The target, a ribosomal-protein-alanine N-acetyltransferase from Sphingobacterium: MNDKNVGTKVKDISHHMLLNNVLLKYIDITDTINIHKLRTDPEVNKFMKRDLNQSLEEVQSLIEERMDTTHYFTINTRDTQQFAGTITIWRINIEKNSAELGYALLPEFQGKGLMSSAIQLVLNYAISTLKLNHIEAKTVRDNLKSRQLLEKNGFILLPDVIDENNADNVIYAYTMKQN

The starting binder, a nanobody (VHH): QVQLQESGGGLVQPGGSLRLSCAASGFPFSDYLMYWVRQAPEKGLEWVSTIGIFRQKGYYKDSVKGRFTVSRDNAKNTLYLQMNSLKPEDAAQYYCAKEKGAHTEITRNPDELDYRGQGTQVTVSS

Backbone model:
């Protein structure tokens, strides 16, 4: 059984997604300063294995590659039009119609329901537009806020699955069968 | 079934040019990152170039940057490599490939790639 092409359709970079106080936009190189701030903040990256000394040039190169290979969005507040963080569908597996979800918020924007709205927008986009039927999120076992956020948004823990690249991670999945 | 068929190789003098083609079928070509990899005699596989999906941007090994241009024609399911200013060290069997796992994350590790063709030989000599 062959489904339509998934996960790699031509992007409409002007596409904005709105829910509650969240506006999602595709990243571009003008986001370099904001994304650099997010990627180098010690509190944001407390549970992540990331080089916090990366340069603006390294972040710009990452953005250019991610624009060509992933669905990478900025999270912005609608009321104040501020950059709050990012949310990403990446590591798309074309044959399994699956992908990984990644996300982060600046500390001052946490605890306000922004990421729940962002996740709902991205899940709807992933399923209805990208035709993905399985989305995984990896988070460190001790990151209780991230785990609660995923569970609240319909992700289910995969208890017997090991992340071979990071034994401290647990893996959550959102599965939707299409047709 | 997946098919990849390389062509366009040949003998060329140093400084010359060649254009390689890779005809693809049996998979949704436009959805895949596509790769050029080469193997010189008695050497391992070496990543040369990747072409992206959404912007079709070319990514290159440092030693070929500025001399080689990767491109794709999704309507014809064809991958290209334009090779200019060829050097003796560019002589190799050239292969096109897709990722084994069908992921859209760029890899520069030739062992993660799926090779289906016989390759095409590029020879650079007098």
């Amino acid at each position: 059984m062959n489904d339509k092409n998934v996960g790699t359709k031509v992007k409409d970079i002007s596409h904005h997604m709105l829910l509650n106080n969240v506006l999602l936009k595709y990243i571009d190189i003008t986001d370099t300063i904001n994304i650099h701030k997010l990627r180098t903040d010690p509190e944001v990256n407390k549970f992540m294995k990331r080089d916090l000394n990366q340069s603006l040039e390294e972040v710009q190169s990452l953005i250019e590659e991610r624009m060509d290979t992933t669905h990478y969005f900025t999270i912005n507040t609608r009321d104040t039009q501020q950059f709050a963080g990012t949310i990403t569908i990446w590591r798309i597996n074309i044959e399994k119609n699956s992908a990984e979800l990644g996300y982060a918020l600046l500390p001052e924007f946490q605890g306000k329901g922004l990421m729940s709205s962002a996740i709902q927008l991205v899940l709807n986009y992933a399923i209805s537009t990208l035709k993905l039927n399985h989305i995984e999120a990896k988070t460190v076992r001790d990151n209780l806020k991230s785990r609660q956020l995923l569970e609240k948004n319909g992700f289910i823990l995969l208890p017997d699955v090991i992340d071979e690249n990071n034994a401290d991670n647990v893996i959550y999945a959102y599965t939707m069968k299409q047709n | 079934q997946v098919q990849l068929q390389e062509s366009g190789g040949g003998l060329v003098q140093p400084g010359g040019s060649l254009r390689l083609s890779c005809a693809a079928s049996g998979f949704p070509f436009s959805d895949y990152l596509m790769y050029w990899v080469r193997q010189a005699p008695e050497k391992g596989l070496e990543w040369v170039s990747t072409i992206g999906i959404f912007r079709q941007k070319g990514y290159y090994k440092d030693s070929v940057k500025g001399r080689f241009t990767v491109s794709r024609d999704n309507a014809k399911n064809t991958l290209y490599l334009q090779m200019n200013s060829l050097k003796p060290e560019d002589a190799a069997q050239y292969y096109c490939a897709k990722e084994k796992g069908a992921h859209t994350e760029i890899t520069r590790n030739p062992d993660e790639l799926d090779y289906r063709g016989q390759g095409t030989q590029v020879t650079v000599s007098s």

Numbering runs sequentially along each chain, not by an antibody scheme. The site centred on the target's acidic helical stretch from E64 to T69 and its neighbouring R91–N93 loop. The binder's CDR2 gathered around target D68, CDR3 reached from the helix to the loop, and CDR1 lay against target I94. All structures and outcomes here were computed from models of the interface, not measured.

## Mutant 1: R55K

In CDR2, R55 lay against target M67 and D68 and hydrogen-bonded to the backbone of E64. With lysine, predicted affinity was lower, so the starting design remained the baseline. K55 kept the M67 and D68 contacts but lost the bond to E64, which probably needed arginine's longer reach.

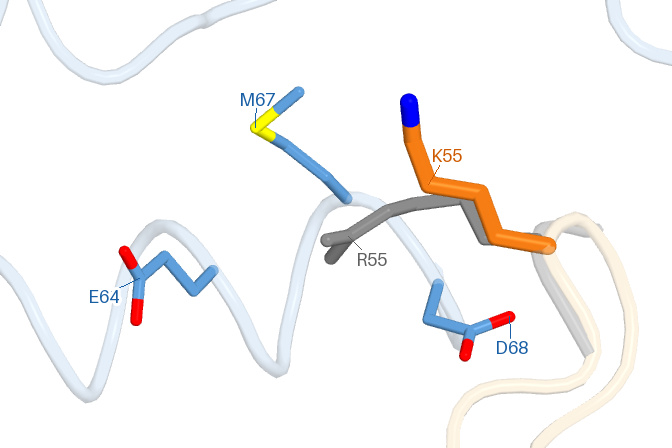
R55K, with the old side chain in gray, the new one in orange, and target E64, M67 and D68 in blue. Each close-up shows one of several predicted models, with close polar atoms joined by dashes; the text follows the consensus of the predictions, so the two can differ.

## Mutant 2: G52H

Binder G52, also in CDR2, only grazed target D68. The histidine mutant was predicted to bind more weakly and was dropped. It could not be placed reliably on the target, so crowding by the new ring is only a guess at the cause.

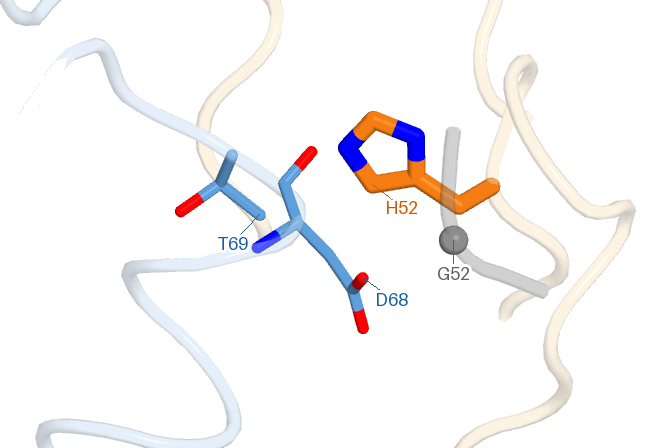
G52H beside target D68 and T69.

## Mutant 3: G101R

In CDR3, G101 hydrogen-bonded through its backbone to target N93. Arginine raised predicted affinity, and this mutant became the baseline. R101 stretched along target R91, I92 and N93 and bonded to the R91 backbone, while binder A102 moved its backbone pairing from target I94 to I92. The likely gain was a side chain covering loop surface that glycine had left bare.

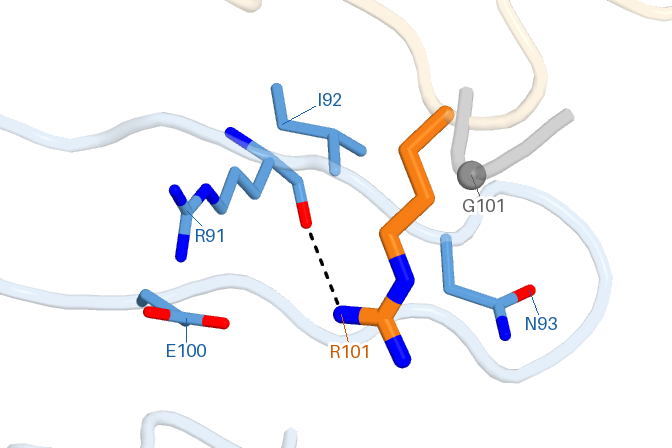
G101R near target R91, I92 and N93, with the old binder laid onto the new pose.

## Mutant 4: R101G/I106V

These swaps took binder R101 off the target loop and shortened I106, which rested on target E65 and T69. Predicted affinity fell sharply, and neither was kept. No dependable pose emerged. Undoing the previous gain plausibly contributed, but the valine's share could not be separated out.

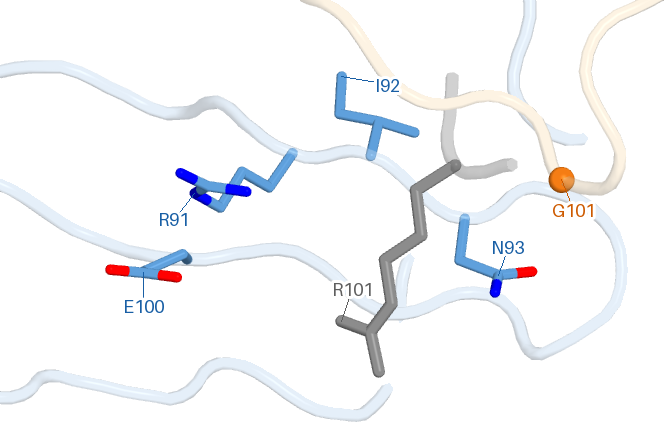
The R101G swap with target R91, I92 and N93.

## Mutant 5: R55K/A102D

Binder R55 contacted target E64, M67 and D68, while binder A102 paired with the backbone of target I92 and touched I94. Together, the swaps were expected to hurt badly, and the baseline stood. The model was too uncertain to show contacts. R55K had already been unfavorable alone, and a carboxylate beside the target's isoleucines may have added to the cost.

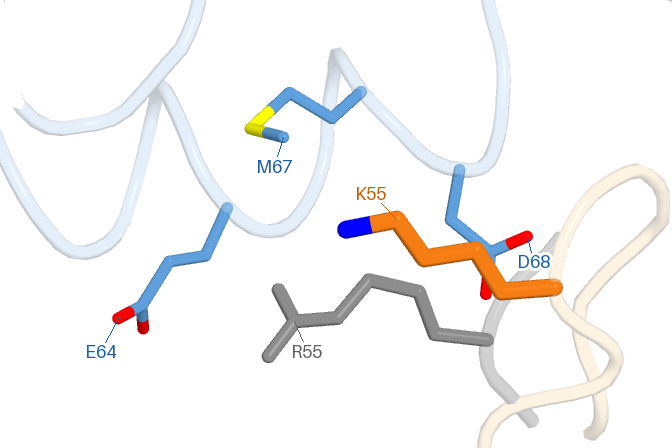
The R55K swap with target E64, M67 and D68.

## Mutant 6: H103S

In the baseline, CDR3's H103 touched target I92 and hydrogen-bonded to the backbones of T69 and R91. Serine gave lower predicted affinity and was discarded. It held on to R91 and I92, but both it and binder T104 lost their bonds to T69. Serine was probably too short to bridge the target's loop and helix.

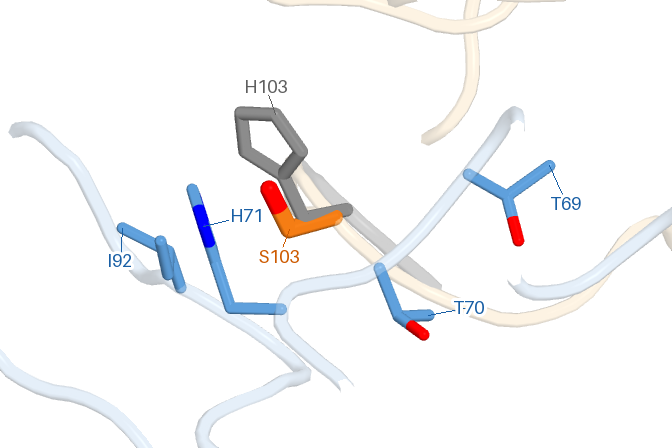
H103S among target T69, T70, H71 and I92.

## Mutant 7: R101V/H103G

Binder R101 covered the target's R91–N93 loop, and binder H103 linked that loop to target T69. This mutant was predicted to bind far more weakly and went no further. V101 touched only target R91, and G103 retained just its backbone pairing with the same residue. Shrinking both side chains apparently removed much of CDR3's contact surface, though neither swap was tested alone.

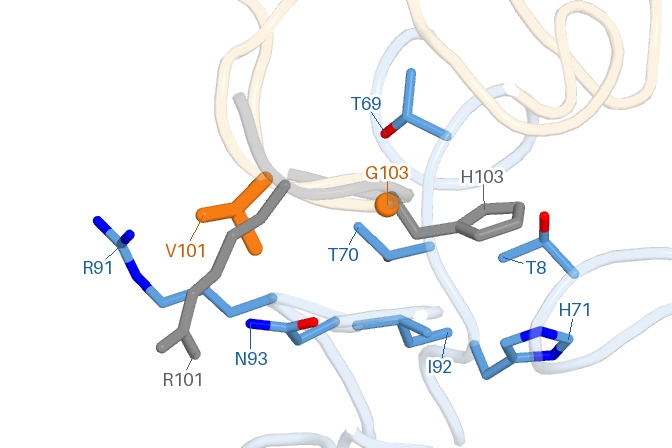
R101V/H103G with target T69, H71, R91, I92 and N93.

## Mutant 8: I53K/K57Q

Binder I53 and K57 both held target D68 through their backbones, and K57 also formed a salt bridge with target E64. Predicted affinity was much lower, leaving the baseline unchanged. The D68 bonds survived and K53 reached target T69, but the salt bridge vanished and CDR3 lost contacts too. Neutralizing position 57 beside an acidic helix could explain part of this, as could disturbance from K53.

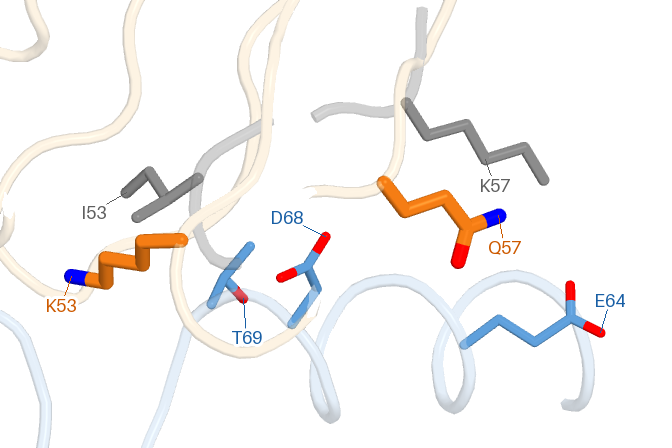
I53K/K57Q next to target E64, D68 and T69.

## Mutant 9: R101Y

Binder R101 lay along target R91, I92 and N93, with a hydrogen bond to the R91 backbone. The tyrosine version was predicted to bind more tightly and took over as the baseline. Y101 covered the same residues without that bond. This suggested that broad contact mattered more, and a neutral ring may also have suited the positively charged target R91 better.

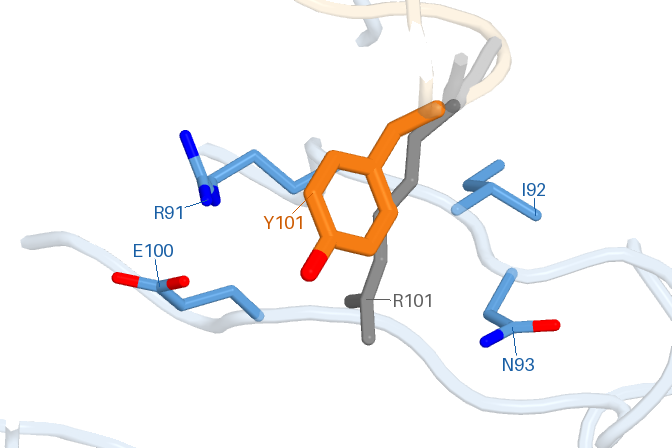
R101Y against target R91, I92 and N93.

## Mutant 10: Q56G/K57R

In CDR2, Q56 and K57 made backbone hydrogen bonds to target D68, with K57 also bridging to target E64. The pair was expected to help, and both swaps were carried forward. Those interactions persisted, and the G56 backbone also reached target N2. In CDR3, H103 switched its hydrogen bond from target T69 to H71, while binder T104 paired with the T69 backbone. Glycine may have eased the turn, or arginine improved the salt bridge, but their effects were not isolated.

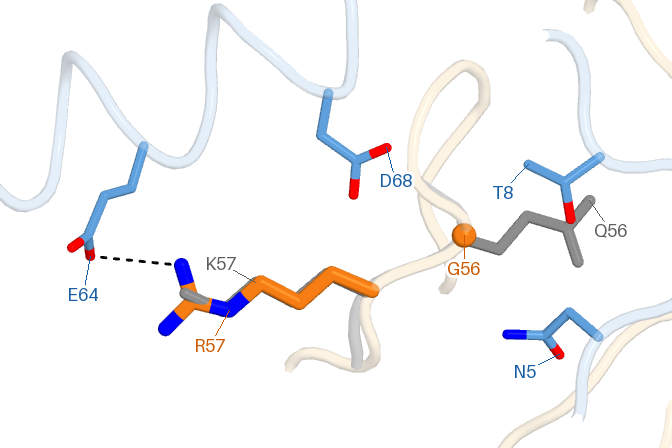
Q56G/K57R with target N5, T8, E64 and D68.

## Mutant 11: Y101R

Binder Y101, resting on target R91, I92 and N93, went back to arginine in the updated baseline. Predicted affinity dropped steeply, so tyrosine stayed. R101 regained its bond to the target R91 backbone but missed N93, and binder H103 came away from target H71. The ring again seemed the better fit, perhaps because it also positioned the rest of CDR3.

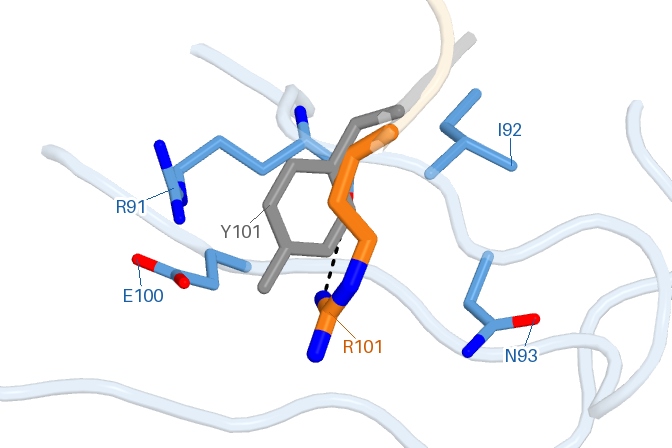
Y101R alongside target R91, I92 and N93.

## Mutant 12: D111E

D111 in CDR3 had no consistent contact with the target. Lengthening it to glutamate was expected to hurt, and the swap was rejected. E111 did not engage the target either, yet the bond from binder H103 to target H71 disappeared, as did binder T104's backbone pairing with target T69. No direct contact explained the result, though a change in CDR3's shape might.

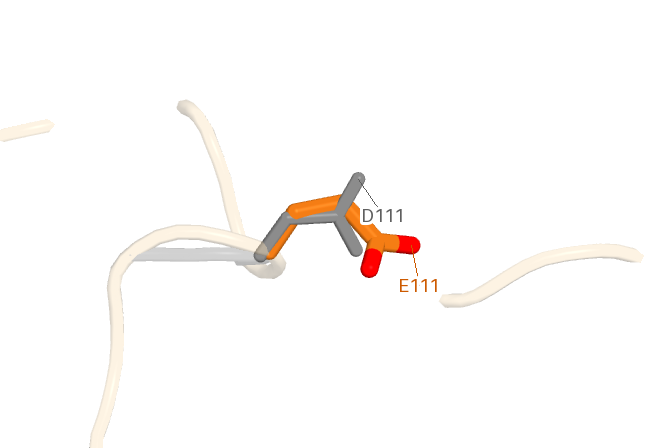
D111E, with no target residue close enough to draw.

## Mutant 13: N109D

N109 was another CDR3 residue without a regular partner on the target. Predicted affinity was essentially unchanged with aspartate, and the baseline kept its asparagine. D109 found no partner either, so the added charge presumably sat clear of the interface.

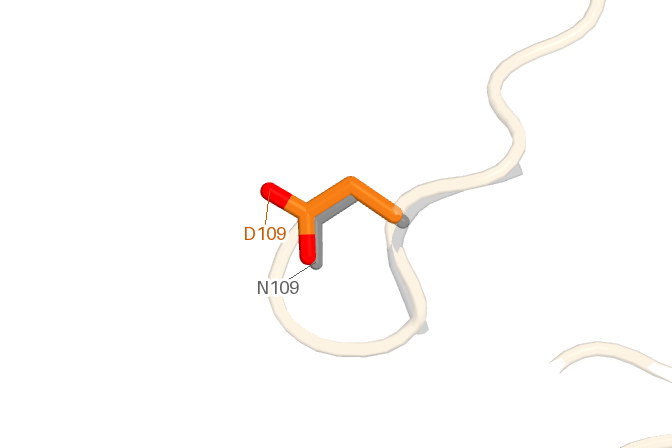
N109D, with no target residue within drawing range.

## Mutant 14: A102L

Binder A102 sat against target I92 and I94 and paired with the I92 backbone. Leucine weakened predicted binding and was not retained. L102 kept those contacts and added a backbone bond to target R91, but the pose shifted. Binder P28 and D31 left target I94, and D31 lost a salt bridge to target K9. Making room for leucine probably came at CDR1's expense.

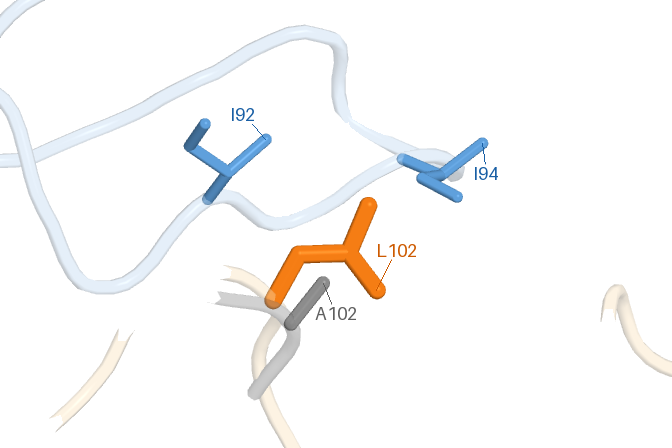
A102L beside target I92 and I94.

## Mutant 15: Y32V

In CDR1, Y32 leaned on target I94. The valine mutant was predicted to bind much more weakly, so Y32 remained. V32 made no lasting target contact, and neighbouring D31 also lost touch with target I94. Although hydrophobic, valine was likely too short to cover that isoleucine as dependably as the ring.

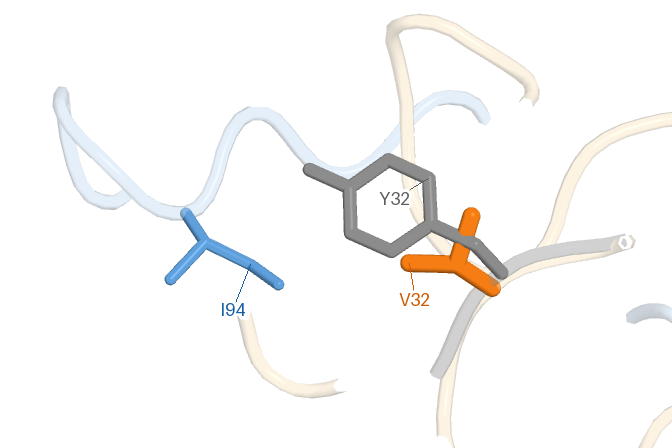
Y32V with target I94.

## Mutant 16: Y32V/Y101E

This mutant replaced both binder Y32, on target I94, and binder Y101, on the target's R91–N93 loop. The result was far lower predicted affinity, and the baseline held. V32 did touch I94 this time, but E101 only brushed N93, and binder A102 lost its backbone pairing with target I92. Glutamate looked like a poor substitute for the ring, although Y32V alone had already caused a large drop.

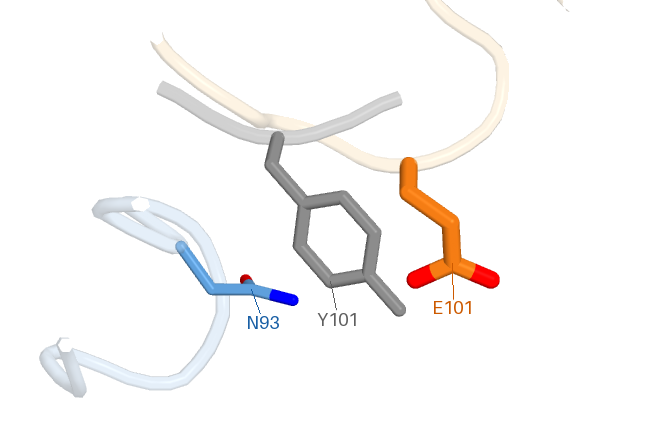
The Y101E swap near target N93, with the old binder laid onto the new pose.

## Mutant 17: F54Y

CDR2's F54 nestled among target K9, K11 and D68 through H71, with its backbone bonded to D68. Adding a hydroxyl was expected to hurt greatly, and phenylalanine was kept. Y54 hydrogen-bonded to target H71 but no longer lay snugly against T70 or H71, and binder H103 lost its own bond to H71. The hydroxyl may have displaced the ring and competed with H103.

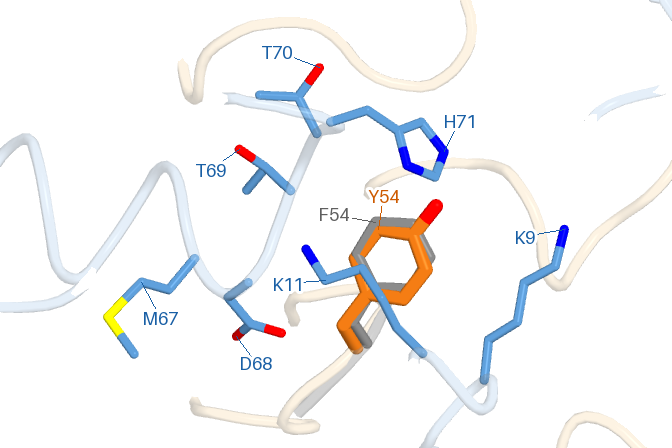
F54Y surrounded by target K9, K11, D68, T69, T70 and H71.

## Mutant 18: E99S

E99, near the start of CDR3, had no persistent contact with the target. Predicted affinity was higher with serine, and the swap joined the baseline. S99 also stayed off the target, but binder E105 moved its salt bridge from target R66 to R91, and binder D31 lost its bridge to target K9. The contacts did not clearly explain the gain, which may have come indirectly through CDR3's charge or shape.

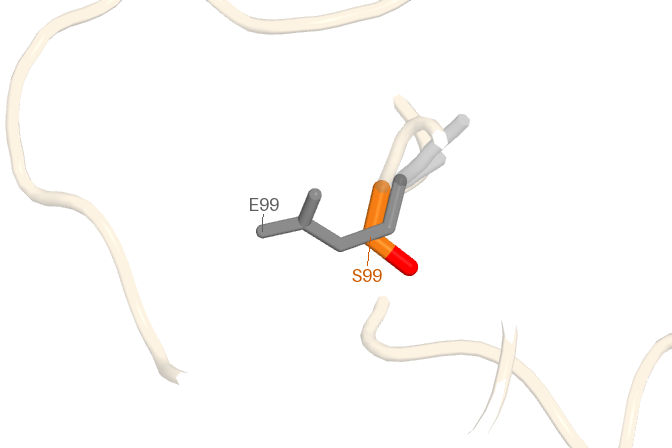
E99S, with no target residue near enough to show.

## The resulting design

The best design overall carried Q56G/K57R/E99S/G101Y and was predicted to bind far more tightly than the start, with a confidently modelled interface.

Its sequence: QVQLQESGGGLVQPGGSLRLSCAASGFPFSDYLMYWVRQAPEKGLEWVSTIGIFRGRGYYKDSVKGRFTVSRDNAKNTLYLQMNSLKPEDAAQYYCAKSKYAHTEITRNPDELDYRGQGTQVTVSS

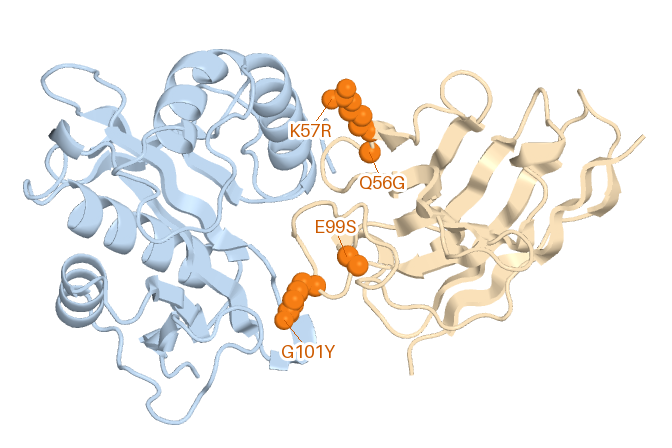
The whole final complex, with the target in pale blue, the binder in pale orange, and side chains that differ from the start as orange spheres.

Along the target's acidic helix, the predictions favored a CDR2 backbone that hydrogen-bonded to D68, with phenylalanine at binder position 54 and arginine at 55. Binder G56 and R57 were favored as a pair. In the final model, binder R57 and R108 formed salt bridges with target E64 and E65, respectively, while binder Y59 and I106 also lay against the helix.

Across target R91–I94, the predictions favored broad coverage and backbone pairing. On the binder, that meant tyrosine at 101, a small alanine at 102, histidine at 103 reaching to target H71, and tyrosine at 32 over target I94. Away from direct contact, serine was preferred to glutamate at binder 99, and aspartate to glutamate at 111. The predictions argued against shrinking binder 32, 101 or 103, adding bulk at 52 or 102, and putting a hydroxyl on F54.